Tuning an antibody against a bacterial excisionase

The target, an excisionase from Bacilli: MKVILARTIELPQAWMAKDEAIVYFGYRLHKPLFQKLLKEFKEHKDYKDGYRLVTSNLPIINIQLFDKFLIWREKNKYKINK

The starting antibody Fv: VH: EVQLVESGGGLVKPGGSLKLSCAASGFTFSEHYMSWVRQTPEKRLEWVAMIEMGGSSKYYPDSVKGRFTISRDNAKNTLYLQMSSLRSEDTAMYYCARQRMRLLLYYWGQGTLVTVSS VL: DIQMTQSPASQSASLGESVTITCLASQTIKNRLAWYQQKPGKSPQLLIYAASLLADGVPSRFSGSGSGTKFSFKISSLQAEDFVSYYCQQMLEPPLTFGGGTKLEIK

Backbone model:
Amino acid sequence: MKVILARTIELPQAWMAKDEAIVYFGYRLHKPLFQKLLKEFKEHKDYKDGYRLVTSNLPIINIQLFDKFLIWREKNKYKINK
Amino acid sequence: EVQLVESGGGLVKPGGSLKLSCAASGFTFSEHYMSWVRQTPEKRLEWVAMIEMGGSSKYYPDSVKGRFTISRDNAKNTLYLQMSSLRSEDTAMYYCARQRMRLLLYYWGQGTLVTVSS
Amino acid sequence: DIQMTQSPASQSASLGESVTITCLASQTIKNRLAWYQQKPGKSPQLLIYAASLLADGVPSRFSGSGSGTKFSFKISSLQAEDFVSYYCQQMLEPPLTFGGGTKLEIK
Repeated sequence: MKVILARTIELPQAWMAKDEAIVYFGYRLHKPLFQKLLKEFKEHKDYKDGYRLVTSNLPIINIQLFDKFLIWREKNKYKINK
Repeated sequence: EVQLVESGGGLVKPGGSLKLSCAASGFTFSEHYMSWVRQTPEKRLEWVAMIEMGGSSKYYPDSVKGRFTISRDNAKNTLYLQMSSLRSEDTAMYYCARQRMRLLLYYWGQGTLVTVSS
Repeated sequence: DIQMTQSPASQSASLGESVTITCLASQTIKNRLAWYQQKPGKSPQLLIYAASLLADGVPSRFSGSGSGTKFSFKISSLQAEDFVSYYCQQMLEPPLTFGGGTKLEIK
């Protein structure tokens, strides 16, 4: 069963299976890093709704929320390291 | 703030070589795919190279394969494009770009001009 | 290689009007399409990714739609700063390829 991508007129959101997302975001050669990022994403107060299990074997990721999470993480990581 | 500053452009004769540099700041350089994209005098945009974050995989279109080499120095936060066997059709503004989502060219530098002319 | 055919190459319009620009892919690219704006003397700037998602800070008068092989980019209520050039790019697979561009001119 395919995940149905919900799109709104003003800000359509797209969902992607986890296995497709790892390629889409460029982590195919860096799977341990992706799993770390995904764990942080699932536990993030503001972005955790971007992860869902359609079935126990079909995790899906909201690509816009995951991207916003990565931007948030970069800003906080860079700020701390400065 | 993300900054990408290209350098190394100039006038070069056909058959010559040139090495472009892109100094990166404001982000963790070693965690991002990087690309070079050029814009011809006719305003066409052409992707010319991509390198993965660790530097182990490099990608080129057929038009530059064998003549251009992308590389990165993650310790110096610098991206490079070594160009050889230059042709007049390589004349363009060359942009350094930081990617998101592997193939999205999100942040662009201001470019460095390469002119290949007799 | 995936070829991107962008039309029109140029378009005239008045302030406050709406315009639509089209990109056709030579094969399906799913929703893997980006739209860029380029002002004279500047580098391209991302407006839309994944066919329809606005990049951060992009005004809502910009929109995108389509999937598969046919994609549309629309600017509603044209502002003076919108009369510049626009490009599509497929983001499915290397080699990354761009449309030929559209120059939007004030009538």

The site is mostly helical, covering target residues E20 to H30 and I63 to Y78. Numbering runs sequentially along each chain, not by an antibody scheme. Every structure and binding effect here is a computational prediction, not a measurement. Each design mutates the incumbent, the best design so far, and is compared with it.

Problem: Heavy-chain Y33 and R102 rest on target G26, and light-chain L53 grazes target I63 and Q64. Is predicted binding better or worse after heavy-chain Y33S and R102T with light-chain L53Y?

Solution: Neither, so the incumbent stays. T102 hydrogen-bonds to the target backbone at V23, Y24 and G26, and Y53 to that of Q13. But S33 loses its contact, and gains and losses may cancel.

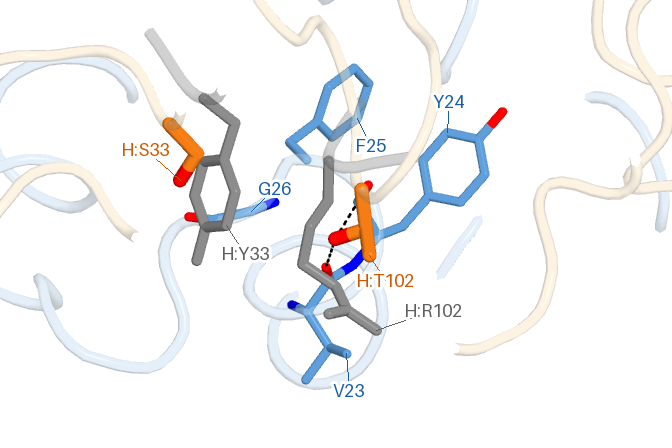
Heavy-chain R102T and Y33S near target V23 to G26, with old side chains gray, new ones orange and target residues blue. These views use one predicted model apiece and draw its polar contacts as dashes; some don't hold up in repeat predictions, and the text doesn't count them.

Problem: Heavy-chain F27 lies against target E74 and T28 brushes K77, while light-chain Y49 skims target Y24, Q64 and D67. Would heavy-chain F27Y and T28A with light-chain Y49Q mature predicted affinity?

Solution: No, it stays about flat, and none is kept. Both heavy-chain residues form backbone hydrogen bonds to target Y78, and Q49 bonds to D67. Such bonds may only replace bonds to water.

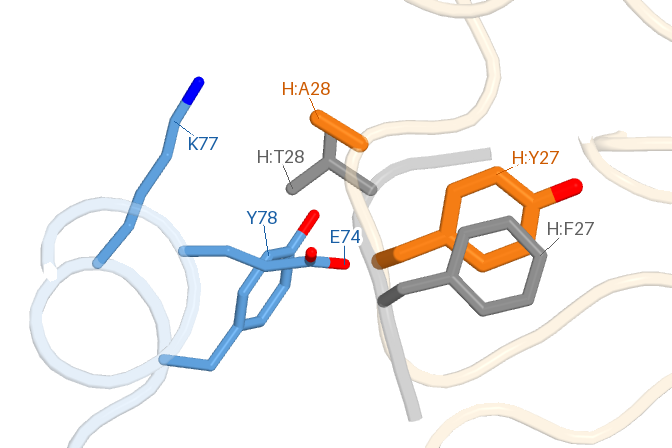
Heavy-chain F27Y and T28A near target E74, K77 and Y78.

Problem: Heavy-chain G26 grazes target E74 and Y78, M101 presses on Y24, F25 and D67, and R102 on target G26. Do heavy-chain G26V, M101G and R102P send predicted binding up, down or nowhere?

Solution: Up, and all three carry forward. The new residues touch only lightly, but heavy-chain R100 shifts onto target F25 and L70, and heavy-chain Y106 reaches I71. A reshaped CDR-H3 loop may seat these neighbors better, though no mutation is isolated.

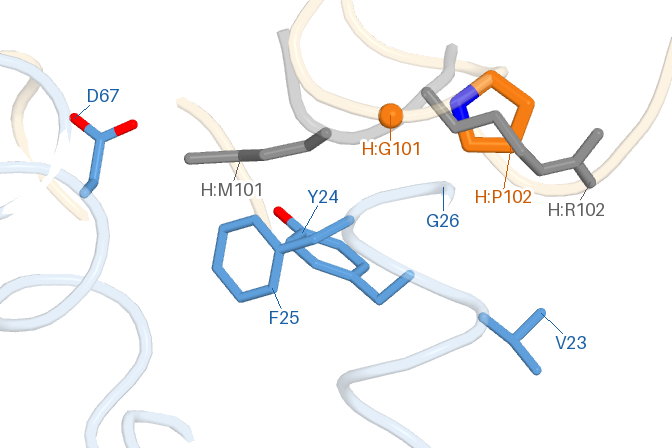
Heavy-chain M101G and R102P near target V23 to G26 and D67.

Problem: Heavy-chain F27 now only brushes target E74 and Y78. Is F27H bad news for predicted binding?

Solution: No, binding rises, and H27 joins the incumbent. It lies against target Y78, while heavy-chain T28 meets E74 and Y106 hydrogen-bonds to D67. A smaller, polar ring probably suits this charged neighborhood.

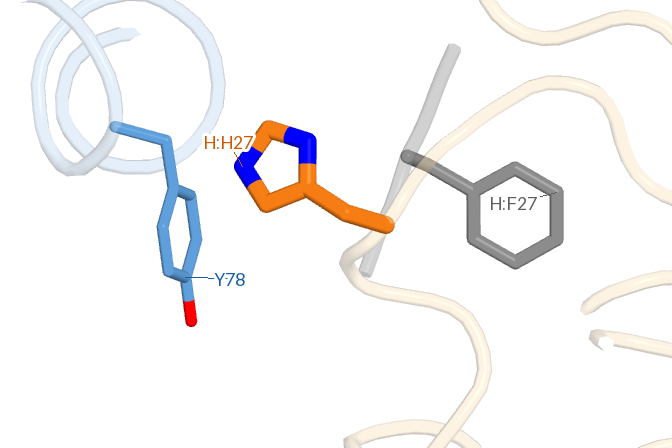
Heavy-chain F27H beside target Y78, with the old binder laid onto the new pose.

Problem: Heavy-chain G101 skims target Y24 to G26. Light-chain Y49 rests on target D67, and light-chain D56 pairs with K68 and touches I71. Is heavy-chain G101E with light-chain Y49H and D56E likely to be harmful?

Solution: Yes, predicted binding falls sharply, and the antibody has no reliable placement. Glutamate near acidic target D67 is one suspect among the three.

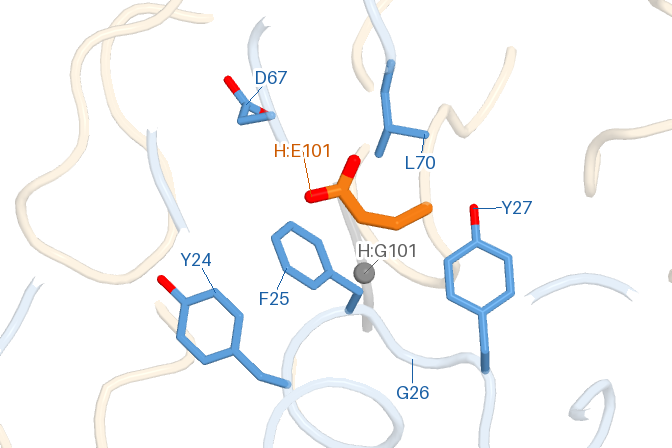
Heavy-chain G101E near target Y24 to Y27, D67 and L70.

Problem: Heavy-chain Y106 leans on target D67 and hydrogen-bonds to it. Is binding expected to be better or worse after Y106F?

Solution: Much worse. The ring moves to target I71, and light-chain D56 loses both K68 and I71. The missing hydroxyl probably anchored this part of the interface.

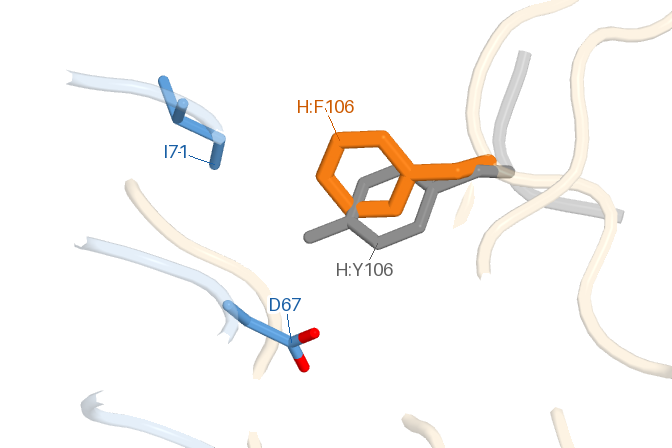
Heavy-chain Y106F near target D67 and I71.

Problem: Heavy-chain Y33 covers target G26. Would Y33N count as affinity-maturing?

Solution: No, it badly erodes predicted affinity. N33 hardly reaches G26, and heavy-chain R100 loses target F25 and L70. The ring may brace this loop arrangement. Serine was tolerated here earlier, but with other mutations and a different CDR-H3.

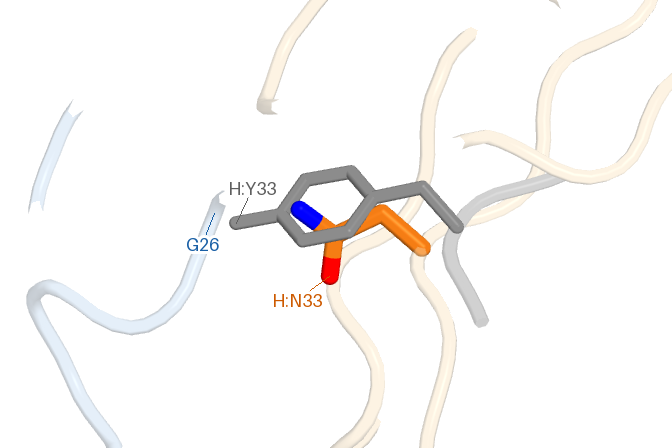
Heavy-chain Y33N beside target G26.

Problem: Heavy-chain E52 hydrogen-bonds to target H30, M53 touches Y27 and H30, and light-chain L54 bonds through its backbone to target Q64. Up, down or flat for heavy-chain E52R and M53N with light-chain L54Y?

Solution: Far down in the prediction, with no trustworthy pose. Reversing the charge beside H30 could be responsible, but the three effects cannot be separated.

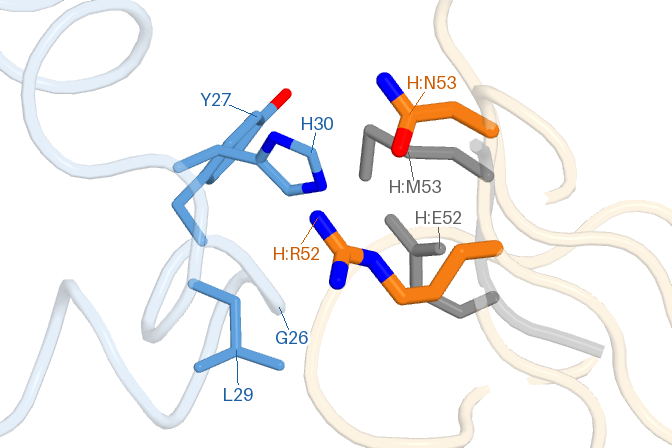
Heavy-chain E52R and M53N near target G26, Y27, L29 and H30.

Problem: Heavy-chain E31 forms a salt bridge with target K77. Is E31S bad news?

Solution: Yes, predicted binding suffers. Serine only grazes target L33, and the lost charge pair is the likely cost.

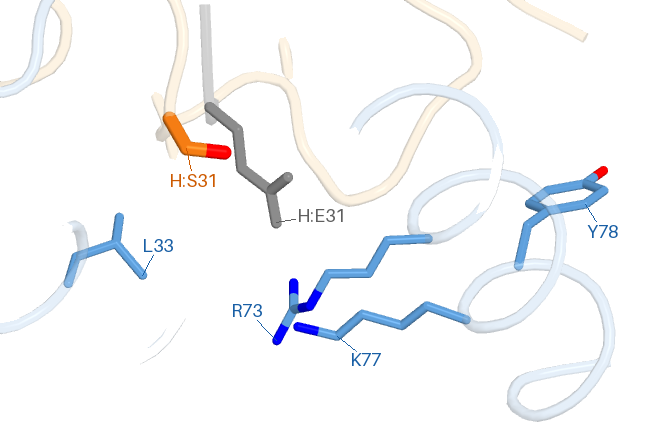
Heavy-chain E31S near target L33, R73, K77 and Y78.

Problem: Light-chain R32 pairs with target E20 and lies against Y24. Is R32P likely to do harm?

Solution: Yes, severe harm is predicted, and no dependable pose emerges. Proline lacks arginine's charge and reach, and may also distort the loop.

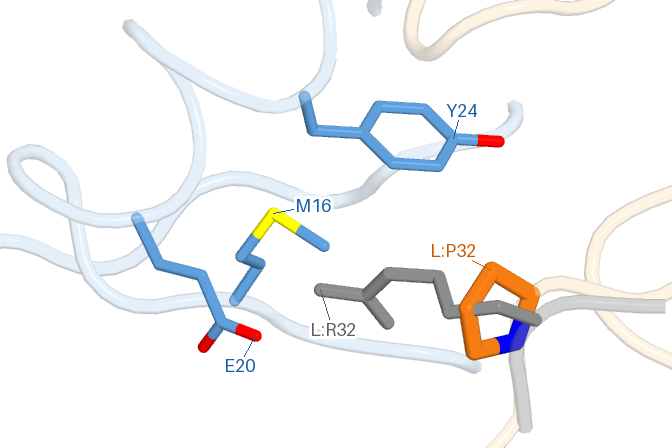
Light-chain R32P near target M16, E20 and Y24, with the variant laid onto the earlier design's pose.

Problem: Heavy-chain P102 sits against target G26. Is modelled binding better or worse after the reversion P102R?

Solution: Worse. R102 gains a backbone hydrogen bond with target Y24, but heavy-chain R100 leaves F25 and Y106 leaves D67. Proline's rigidity probably helps hold those neighbors in place.

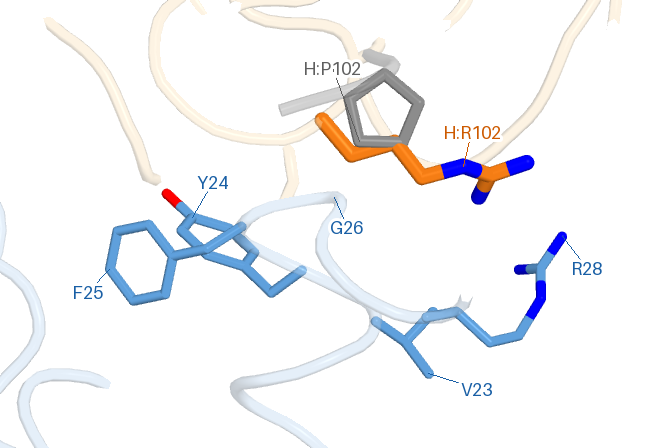
Heavy-chain P102R near target V23 to G26 and R28.

Problem: Heavy-chain L103 has no lasting contact with the target. Would L103A mature affinity?

Solution: Yes, predicted affinity improves, making this the incumbent. Alanine makes no steady contact either. Light-chain Y49 gains target Q64 and light-chain L53 loses A14, which does little to explain the gain.

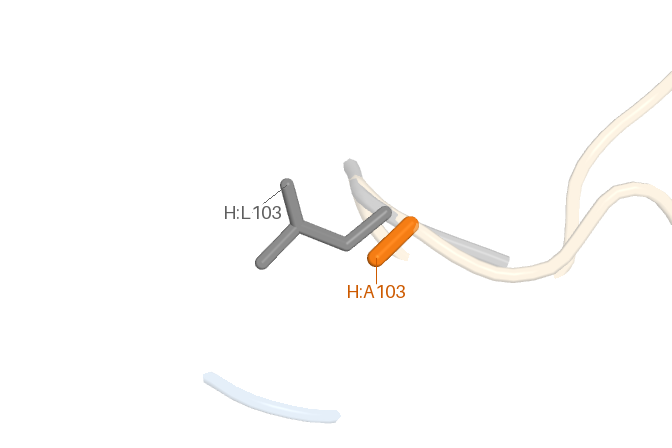
Heavy-chain L103A, with no target residue close enough to draw.

Problem: Heavy-chain M53 rests on target H30. Does M53Y move predicted binding up, down or not at all?

Solution: Down. Tyrosine touches target L29 and H30 and hydrogen-bonds to their backbone, but heavy-chain E52 loses its bond to H30, and T28 loses target Y78. The new bonds may pull the loop out of position.

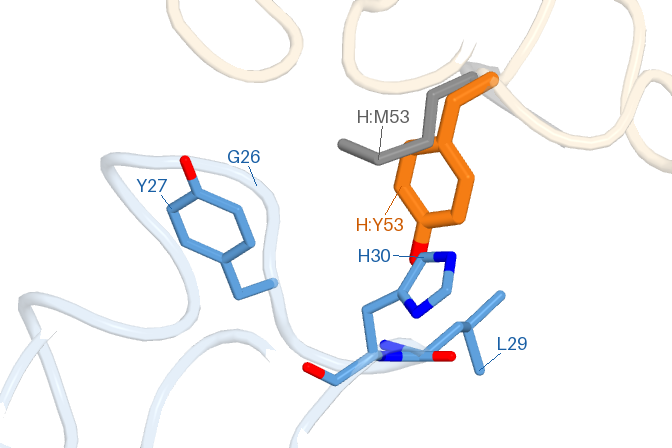
Heavy-chain M53Y near target G26, Y27, L29 and H30.

Problem: Heavy-chain S56 brushes target L29, and R100 pairs with D67 while lying across F25 and L70. Light-chain N31 touches target Q13 and bonds to its backbone. Are heavy-chain S56V and R100W with light-chain N31S bad news?

Solution: Yes, predicted binding suffers greatly, leaving no credible pose. Tryptophan cannot keep the salt bridge, a plausible cause, though the other mutations may contribute.

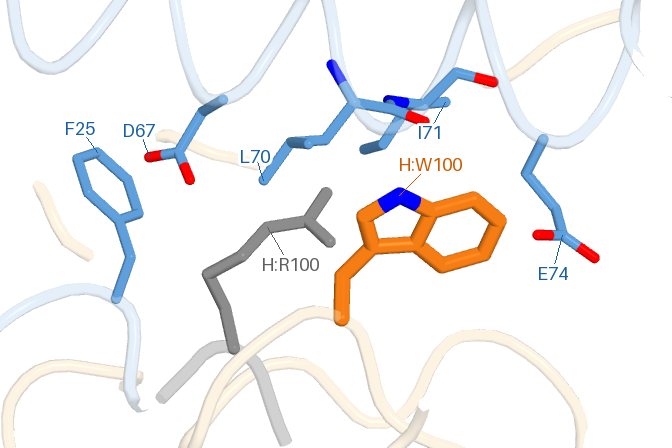
Heavy-chain R100W near target F25, D67, L70, I71 and E74.

Problem: Heavy-chain M53 still rests on target H30. Is M53F likely to be harmful?

Solution: No, it is predicted to be neutral, and methionine stays. The ring touches target Y27 and H30, and the heavy-chain E52 bond survives. That suggests tyrosine's trouble comes from its hydroxyl more than its bulk.

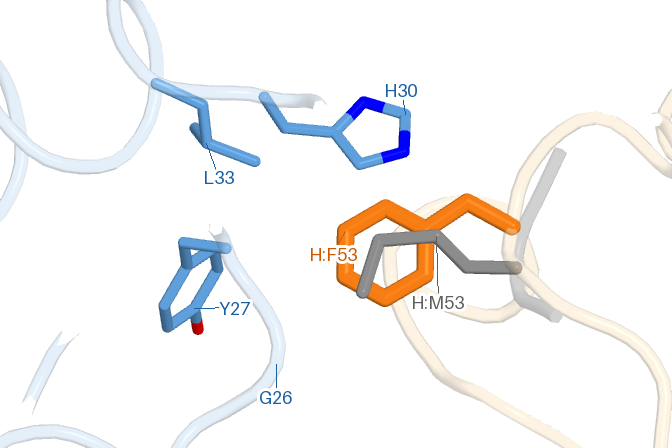
Heavy-chain M53F near target G26, Y27, H30 and L33.

Problem: Heavy-chain V26 grazes target E74, M53 touches H30, and light-chain E93 has no stable contact. Is predicted binding better or worse after heavy-chain V26G and M53F with light-chain E93Q?

Solution: About the same, so the incumbent stands. F53 again meets target Y27 and H30, while the other two make no steady contact. Valine at heavy-chain 26 thus seems dispensable.

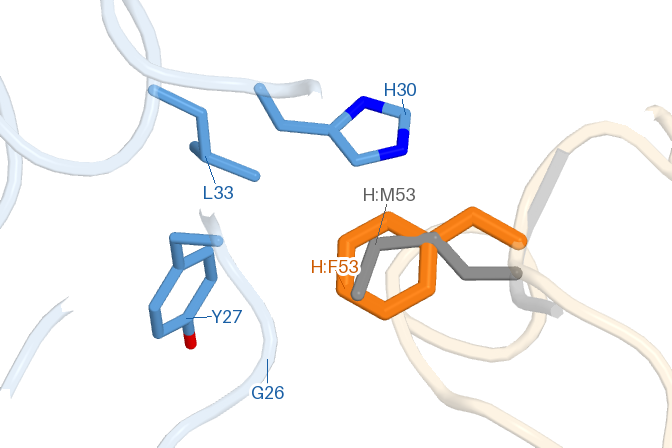
Heavy-chain M53F, as part of this triple mutant, near target G26, Y27, H30 and L33.

Problem: Heavy-chain G54 just reaches target H30. Would G54S be affinity-maturing?

Solution: No, predicted affinity stays about level, and glycine remains. Serine touches H30 just as lightly, so it probably adds little.

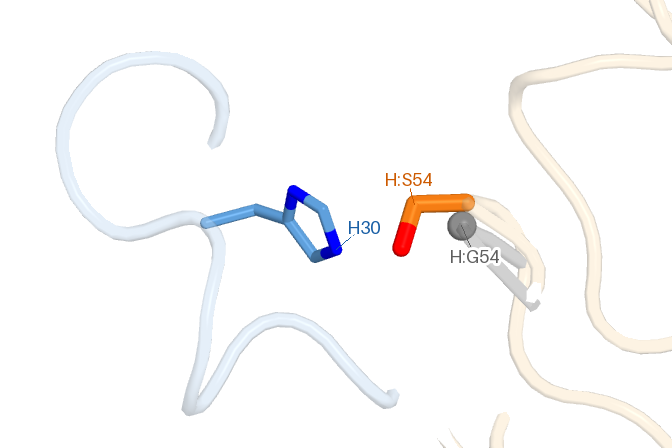
Heavy-chain G54S beside target H30.

The best design carries heavy-chain G26V, F27H, M101G, R102P and L103A. It is predicted to bind far better than the start, with a confidently modelled interface.

Its sequence: VH: EVQLVESGGGLVKPGGSLKLSCAASVHTFSEHYMSWVRQTPEKRLEWVAMIEMGGSSKYYPDSVKGRFTISRDNAKNTLYLQMSSLRSEDTAMYYCARQRGPALLYYWGQGTLVTVSS VL: DIQMTQSPASQSASLGESVTITCLASQTIKNRLAWYQQKPGKSPQLLIYAASLLADGVPSRFSGSGSGTKFSFKISSLQAEDFVSYYCQQMLEPPLTFGGGTKLEIK

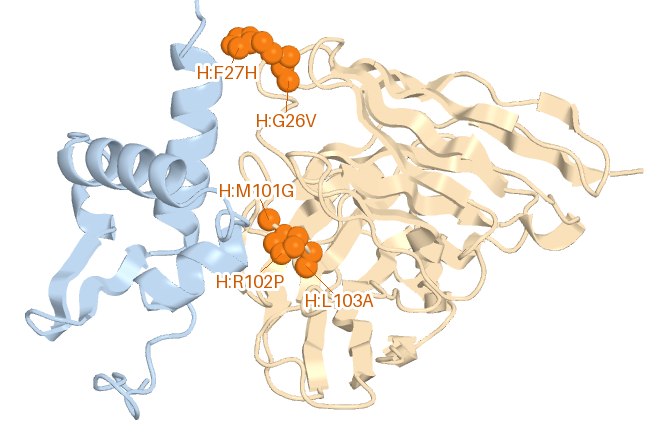
The final complex, with the target pale blue, the binder pale orange and side chains that differ from the start as orange spheres.

The predictions favor a binder that matches this target's charges. Heavy-chain R98 and R100 meet target E74 and D67, while light-chain R32 and D56 meet target E20 and K68. Target D67 also favors the hydroxyl of heavy-chain Y106, and an acid is preferred at heavy-chain 31.

Around these, the predictions favor heavy-chain Y33 over target G26, histidine at heavy-chain 27 against target Y78, and methionine or phenylalanine at heavy-chain 53, leaving E52 bonded to target H30. CDR-H3 does best with compact residues: glycine, proline and alanine at 101 to 103. Avoid removing the charged anchors, stripping the Y106 hydroxyl, shrinking heavy-chain Y33 on its own, or adding hydrogen bonds that displace existing contacts.